Engineer: Which surface of the target does the binder cover?

Analyst: It lies across a set of beta strands and the chain's C-terminal tail on elongation factor 1-beta from a Candidatus Bathyarchaeota archaeon. Aromatic and aliphatic side chains mix there with charged ones and exposed backbone.

Engineer: The target sequence is: MKERLVMVQLKIFPENNEVNLEKLKRDITSVLPQTMNIKKIVEEDLAYGYKVLKAFITMPEETEGGTTKLEEIISSVSGVTQVDVELVWRYEF

The starting design, a helical minibinder of 69 residues, is: QNANLSKEERRELARNIFYTVLFNYDEDNSIPEKKTEEAFEVFLKNVRDMSEDEMEEYAKEIIKRIKAQ

The two are predicted to dock like this:
Amino acid sequence: MKERLVMVQLKIFPENNEVNLEKLKRDITSVLPQTMNIKKIVEEDLAYGYKVLKAFITMPEETEGGTTKLEEIISSVSGVTQVDVELVWRYEF
Amino acid sequence: QNANLSKEERRELARNIFYTVLFNYDEDNSIPEKKTEEAFEVFLKNVRDMSEDEMEEYAKEIIKRIKAQ
């Protein structure tokens, strides 16, 4: 009965510096299946008014497709141009 | 079981512990990635003979020290 979760640290690139980041965060939250949970999401300044989102999302270690599934889901959100997985680690073991 | 871990398995265990502690204690993600990478390398050098509980406490000490700066 032990939960086996991984934490996925992702960088999410908005299409441009005019994308409403608060709306983007809400849209990302709304598309995730119930097994994938945002634990933290912060904005990072990258250059001259352009910000990216850094997200920390838990999911079951045995999720079919692994992090590729998560990347595909987030990439489908309007206003997202790129998703990079930066780190994955076993969060609860 | 921890006593029977390969070198690679111990490294992965240490990594999981370090980044879990970092996530839990750096709530606003204020520590630069370069600093966390450097801290992880120091952590790895010093946990060779530690139990999981000792690794966790050591990671907390490192993160607290960085956050206090």
């Amino acid at each position: 009965m032990k939960e086996r979760l991984v934490m996925v640290q992702l960088k999410i690139f908005p299409e441009n510096n005019e994308v409403n980041l608060e709306k983007l965060k809400r849209d990302i939250t709304s598309v995730l299946p119930q097994t994938m949970n945002i634990k933290k999401i912060v904005e990072e300044d990258l250059a001259y008014g352009y910000k990216v989102l850094k997200a920390f999302i838990t999911m079951p270690e045995e999720t079919e497709g692994g992090t590729t599934k998560l990347e595909e889901i987030i990439s489908s959100v309007s206003g997202v141009t790129q998703v990079d997985v930066e780190l994955v680690w076993r969060y609860e073991f | 079981q921890n006593a029977n871990l390969s070198k690679e398995e111990r490294r992965e265990l240490a990594r999981n512990i370090f980044y879990t502690v970092l996530f839990n204690y750096d709530e606003d993600n204020s520590i630069p990635e370069k600093k966390t990478e450097e801290a992880f390398e120091v952590f790895l050098k010093n946990v060779r003979d530690m139990s999981e509980d000792e690794m966790e406490e050591y990671a907390k000490e490192i993160i607290k020290r960085i956050k206090a700066q």

Analyst: All the structures and binding effects here are computed predictions, not measurements. Each trial is compared with the parent, the best design so far.

Engineer: The first trial is N16Y, in the binder's first helix. True or false: it strengthens predicted binding.

Analyst: False; predicted binding gets much weaker. In the parent, N16 hydrogen-bonds to the backbone of target R90 and rests against R90 and F93. The variant cannot be placed reliably on the target, so its contacts are unknown. A tyrosine ring is probably too bulky for a spot where a short side chain meets the target's backbone.

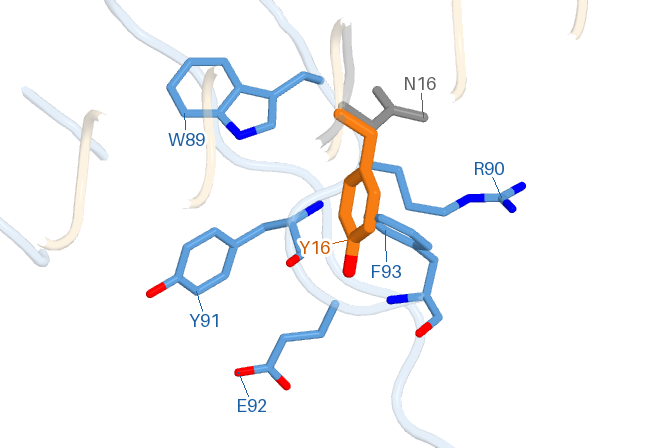
N16Y is laid onto the parent's pose near target R90 and F93, with the old side chain gray, the new one orange and target residues blue. Here and below, any dashes link polar atoms that lie close in one sampled model; the text counts only contacts that most of the models share.

Engineer: Does the R15L/F23E variant retain less predicted affinity than the parent?

Analyst: Yes, far less, and no dependable pose emerges. Both positions are in the first helix. Binder R15 hydrogen-bonds to the backbone of target V88, which a leucine side chain cannot do. Binder F23 nestles among target M7, K39, K40, F56 and Y91, where glutamate would put a charge against largely nonpolar surface. Either mutation could be responsible.

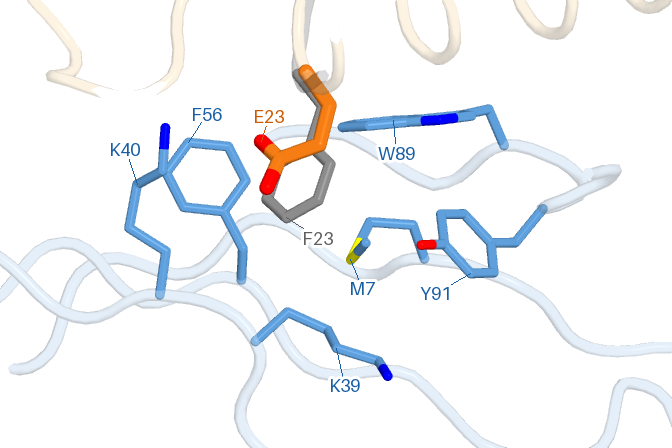
F23E is shown with target M7, K39, K40, F56, W89 and Y91.

Engineer: Consider F23Y. Does it raise, lower or preserve predicted binding?

Analyst: It lowers it. The tyrosine still lies against target M7, K40, F56 and Y91, and trades K39 for W89. With so similar a set of neighbors, the contacts alone don't explain the loss. The added hydroxyl may be costly to bury, or may nudge the ring out of its best fit.

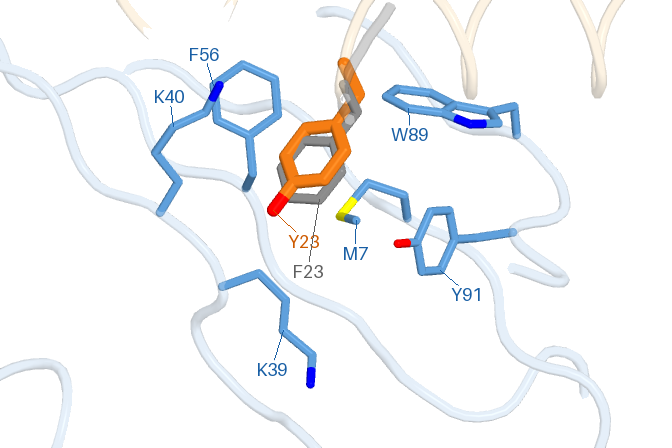
F23Y is shown among target M7, K39, K40, F56, W89 and Y91.

Engineer: True or false: Y19I/D26Y improves predicted binding.

Analyst: False; it is predicted to fall sharply. Binder Y19, in the first helix, leans on target L87 and W89, while D26, in the following loop, hydrogen-bonds through its backbone to target K40. The variant has no trustworthy pose. Losing the ring at 19 or disturbing the loop could each matter, and this trial cannot separate them.

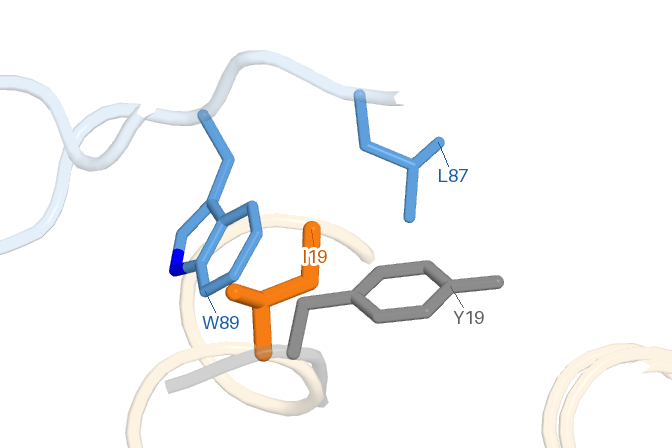
Y19I is laid onto the parent's pose beside target L87 and W89.

Engineer: Is R15Y/N16Y expected to hold less affinity than the parent?

Analyst: Yes, much less. Binder R15 and N16 both hydrogen-bond to target backbone, at V88 and R90, and with two rings in their place the docking becomes uncertain. N16Y alone already causes a large predicted loss, so this says little about tyrosine at 15.

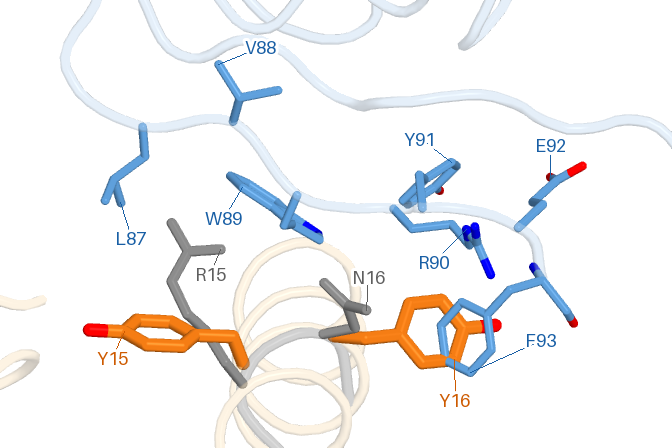
R15Y/N16Y is laid onto the parent's pose along target L87 through F93.

Engineer: Take Y19I by itself. Is binding predicted to rise, fall or hold?

Analyst: It falls steeply in the prediction, again without a reliable pose. So Y19I is damaging even without D26Y. Isoleucine is hydrophobic, but short and branched near the backbone, and it probably cannot cover target L87 and W89 as a broad, flat ring does.

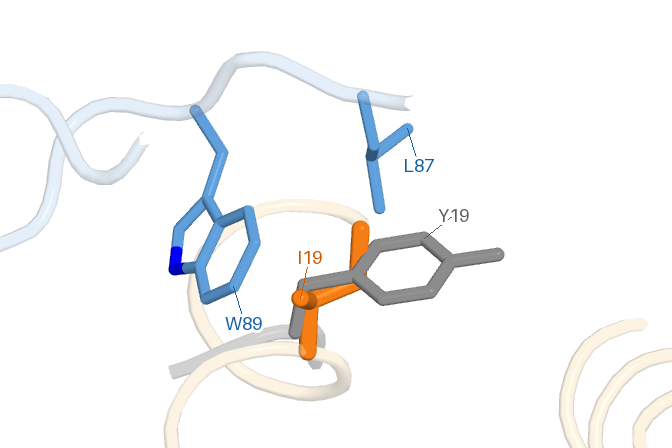
Y19I is shown next to target L87 and W89.

Engineer: True or false: N24R strengthens predicted binding.

Analyst: False; predicted binding is essentially unchanged. Binder N24, late in the first helix, hydrogen-bonds to target Y91, whereas arginine only grazes it. Binder N29 also loses contact with target V42. The hydrogen bond appears dispensable, and with nothing gained the parent stays.

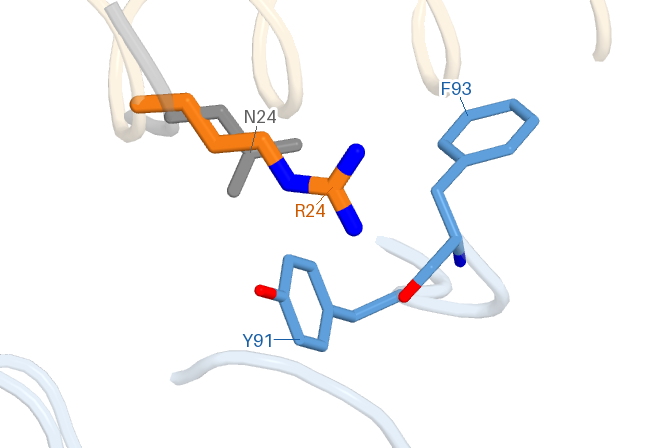
N24R is shown near target Y91 and F93.

Engineer: Does L13F retain less predicted affinity than the parent?

Analyst: Yes, a great deal less. Binder L13, in the first helix, sits against F93, the target's last residue. Pairing two rings might sound attractive, but the variant has no well-defined position on the target. Perhaps the larger, stiffer side chain crowds F93 or the binder's own helices.

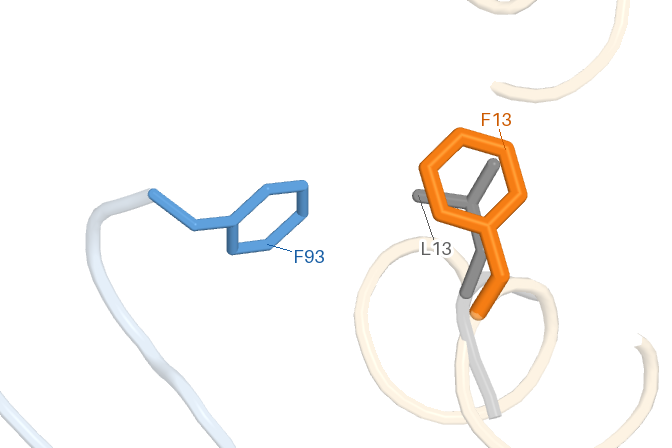
L13F is laid onto the parent's pose beside target F93.

Engineer: Consider N16D/T20N. Does it raise, lower or preserve predicted binding?

Analyst: It raises it greatly, and this becomes the parent. Binder D16 keeps the asparagine's hydrogen bond to the backbone of target R90 and its contacts with R90 and F93, while bringing a negative charge near that arginine. One helical turn along, T20 hydrogen-bonds to target W89, whereas N20 bonds to the backbone of R90 and E92; both touch Y91. Charge pairing and a better grip on the backbone are plausible reasons, but neither mutation can take the credit alone.

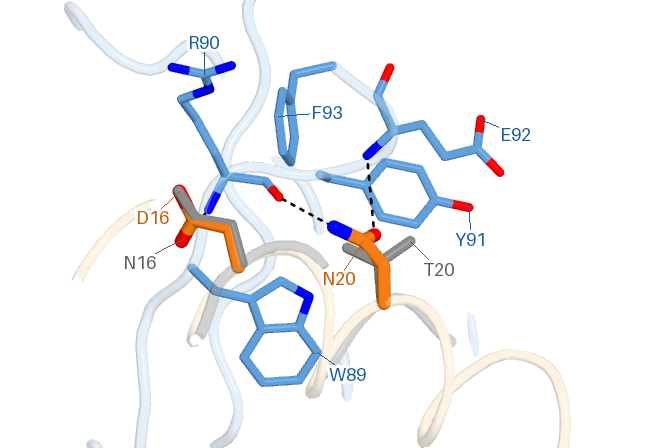
N16D/T20N is shown along target W89, R90, Y91, E92 and F93.

Engineer: True or false: F23L/E27A strengthens the new parent's predicted binding.

Analyst: False; the prediction is far weaker. Leucine at 23 keeps target F56 and Y91 but loses M7, K39 and K40. In the binder's loop, E27 has a backbone hydrogen bond to target K40, which A27 merely brushes. Binder N20 swaps its bond to target E92 for one to W89, and binder N29 gains one to target E44. An underfilled pocket at 23 is a likely cause, though E27A may contribute.

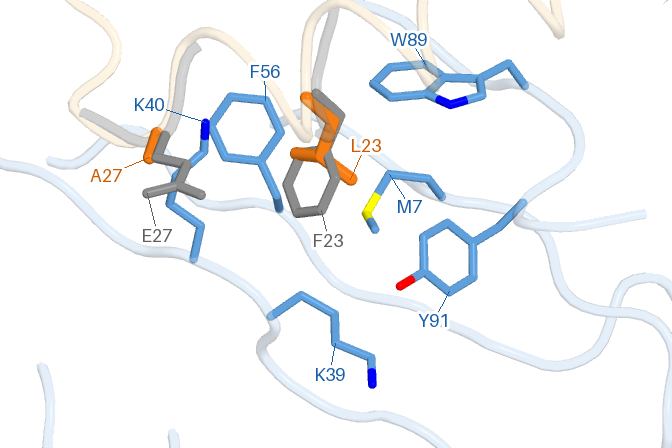
F23L/E27A is shown with target M7, K39, K40, F56, W89 and Y91.

Engineer: Is T36L expected to have less affinity than the parent?

Analyst: No, it is predicted to retain about the same. Position 36 is in the binder's second helix, and neither threonine nor leucine makes lasting contact with the target. The extra hydrophobic surface apparently finds no partner there, and the mutation is not kept.

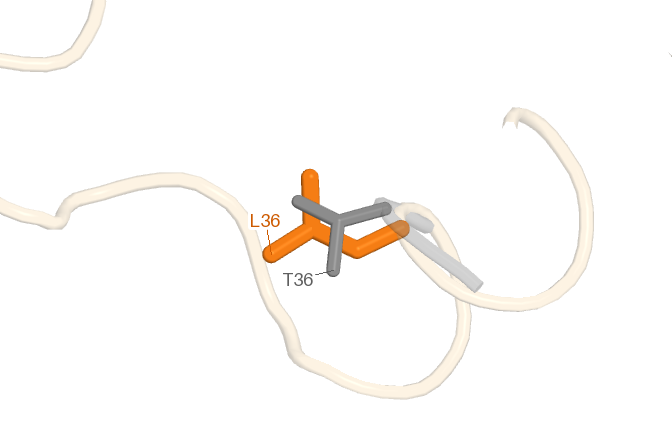
T36L is shown with no target residue close enough to be drawn.

Engineer: Consider I17L/N20T. Does predicted binding go up, go down or stay level?

Analyst: It goes down. Binder I17, in the first helix, skims target F93, and L17 has no steady contact. Threonine at 20 returns to bonding with target W89 instead of the backbone of R90 and E92. Binder N24 gains a hydrogen bond to target Y91, but binder L13 and D16 both lose F93. This fits a useful role for N20, although I17L could also be loosening the hold on the tail.

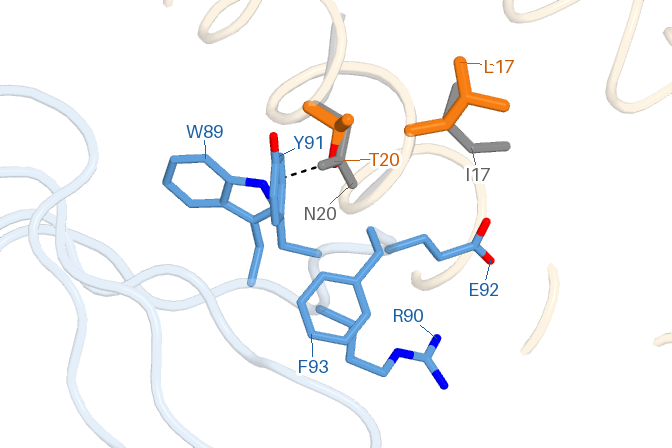
I17L/N20T is shown beside target W89, R90, Y91, E92 and F93.

Engineer: True or false: N29A improves predicted binding.

Analyst: True, the prediction improves, and N29A joins N16D/T20N in the parent. Alanine at this loop position touches target V42 and F56, as asparagine does, and binder F23 gains a backbone hydrogen bond to target K40. A methyl group probably suits these nonpolar neighbors better than an amide and may let the loop settle closer.

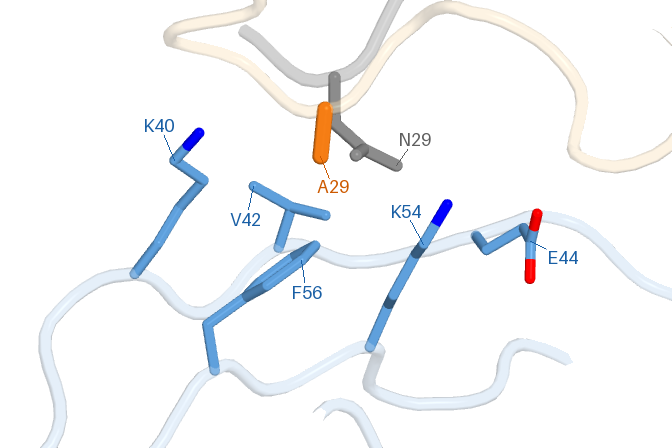
N29A is shown with target K40, V42, E44, K54 and F56.

Engineer: Does I17Y retain less predicted affinity than this parent?

Analyst: Yes, far less. Tyrosine, like isoleucine, makes only glancing contact with target F93. Farther away, binder A29 and I31 gain backbone hydrogen bonds to target K54, while binder E33 loses its salt bridge with K54 and comes against target E86. These changes don't clearly explain so large a drop, though the bulky ring may shift how the binder sits.

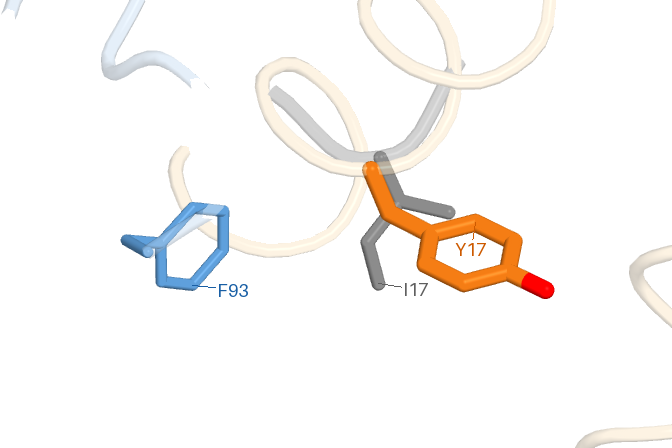
I17Y is shown near target F93.

Engineer: Consider E37K. Does it raise, lower or preserve predicted binding?

Analyst: It preserves it, so the parent stays. Neither side chain at this second-helix position engages the target steadily. The salt bridge between binder E33 and target K54 disappears here too, which suggests that losing it is not enough to explain the I17Y result.

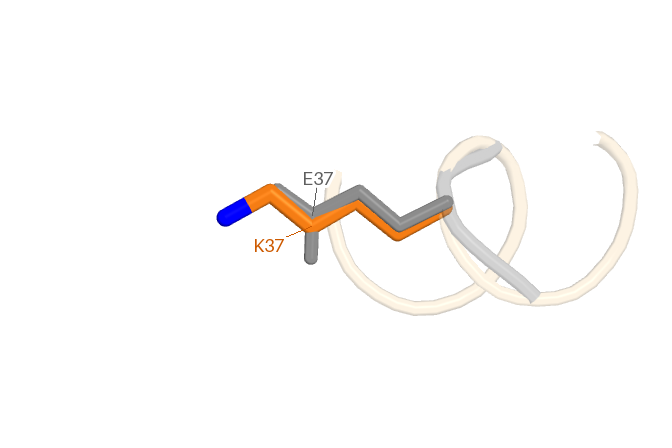
E37K is shown with no target residue near enough to be drawn.

Engineer: True or false: E52R strengthens predicted binding.

Analyst: False; the prediction is about the same, and the mutation is not carried forward. Binder E52, in the third helix, has no stable target contact. Arginine reaches target F93, lying against it and hydrogen-bonding to its backbone. Fixing a long, flexible side chain at an exposed edge may cost about as much as it gains.

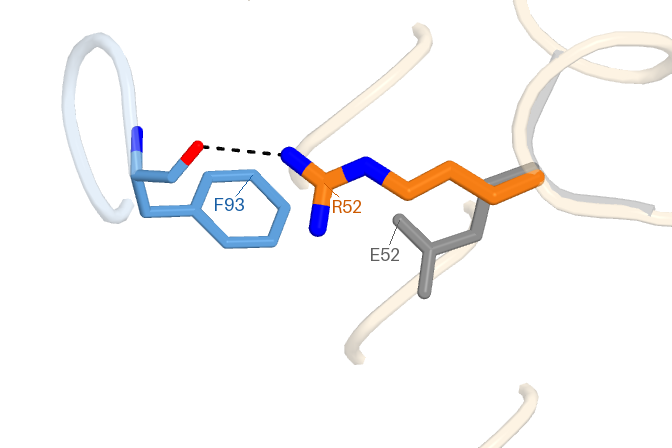
E52R is shown beside target F93.

Engineer: Which design is best overall?

Analyst: The one carrying N16D/T20N/N29A, which has a confidently modelled interface and is predicted to bind far better than the start. Its sequence is: QNANLSKEERRELARDIFYNVLFNYDEDASIPEKKTEEAFEVFLKNVRDMSEDEMEEYAKEIIKRIKAQ

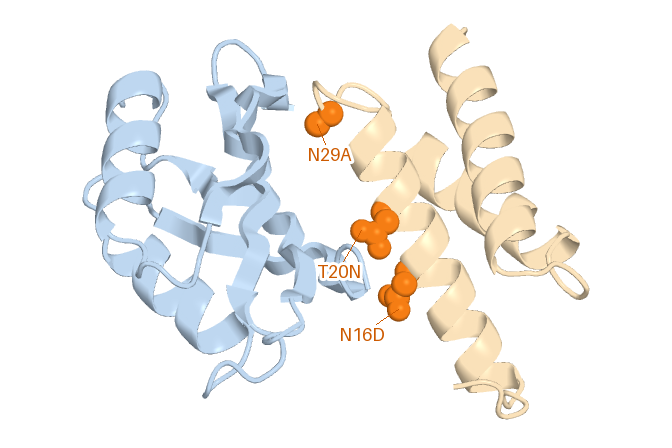
The final complex has the target in pale blue, the binder in pale orange and the side chains that differ from the start as orange spheres.

Engineer: What does this target want from a binder?

Analyst: The predictions favor a first helix with closely fitted nonpolar side chains: L13 against target F93, Y19 across target L87 and W89, and F23 among target M7, K39, K40, F56 and Y91. They also favor polar side chains that meet the target's backbone. Binder R15 reaches V88, though it is never varied alone. The short pair D16 and N20 holds target R90 and E92, with D16 also forming a salt bridge to R90 in the final model. In the loop, a small alanine at 29 suits target V42 and F56, while the binder's backbone bonds to K40.

The predictions argue against bulky rings at binder positions 13, 16 and 17, isoleucine at 19, and even an added hydroxyl at 23. The mutations tried at 24, 36, 37 and 52 make little difference. A new contact alone is no promise of better predicted binding; the size and chemistry of the side chain have to match its spot.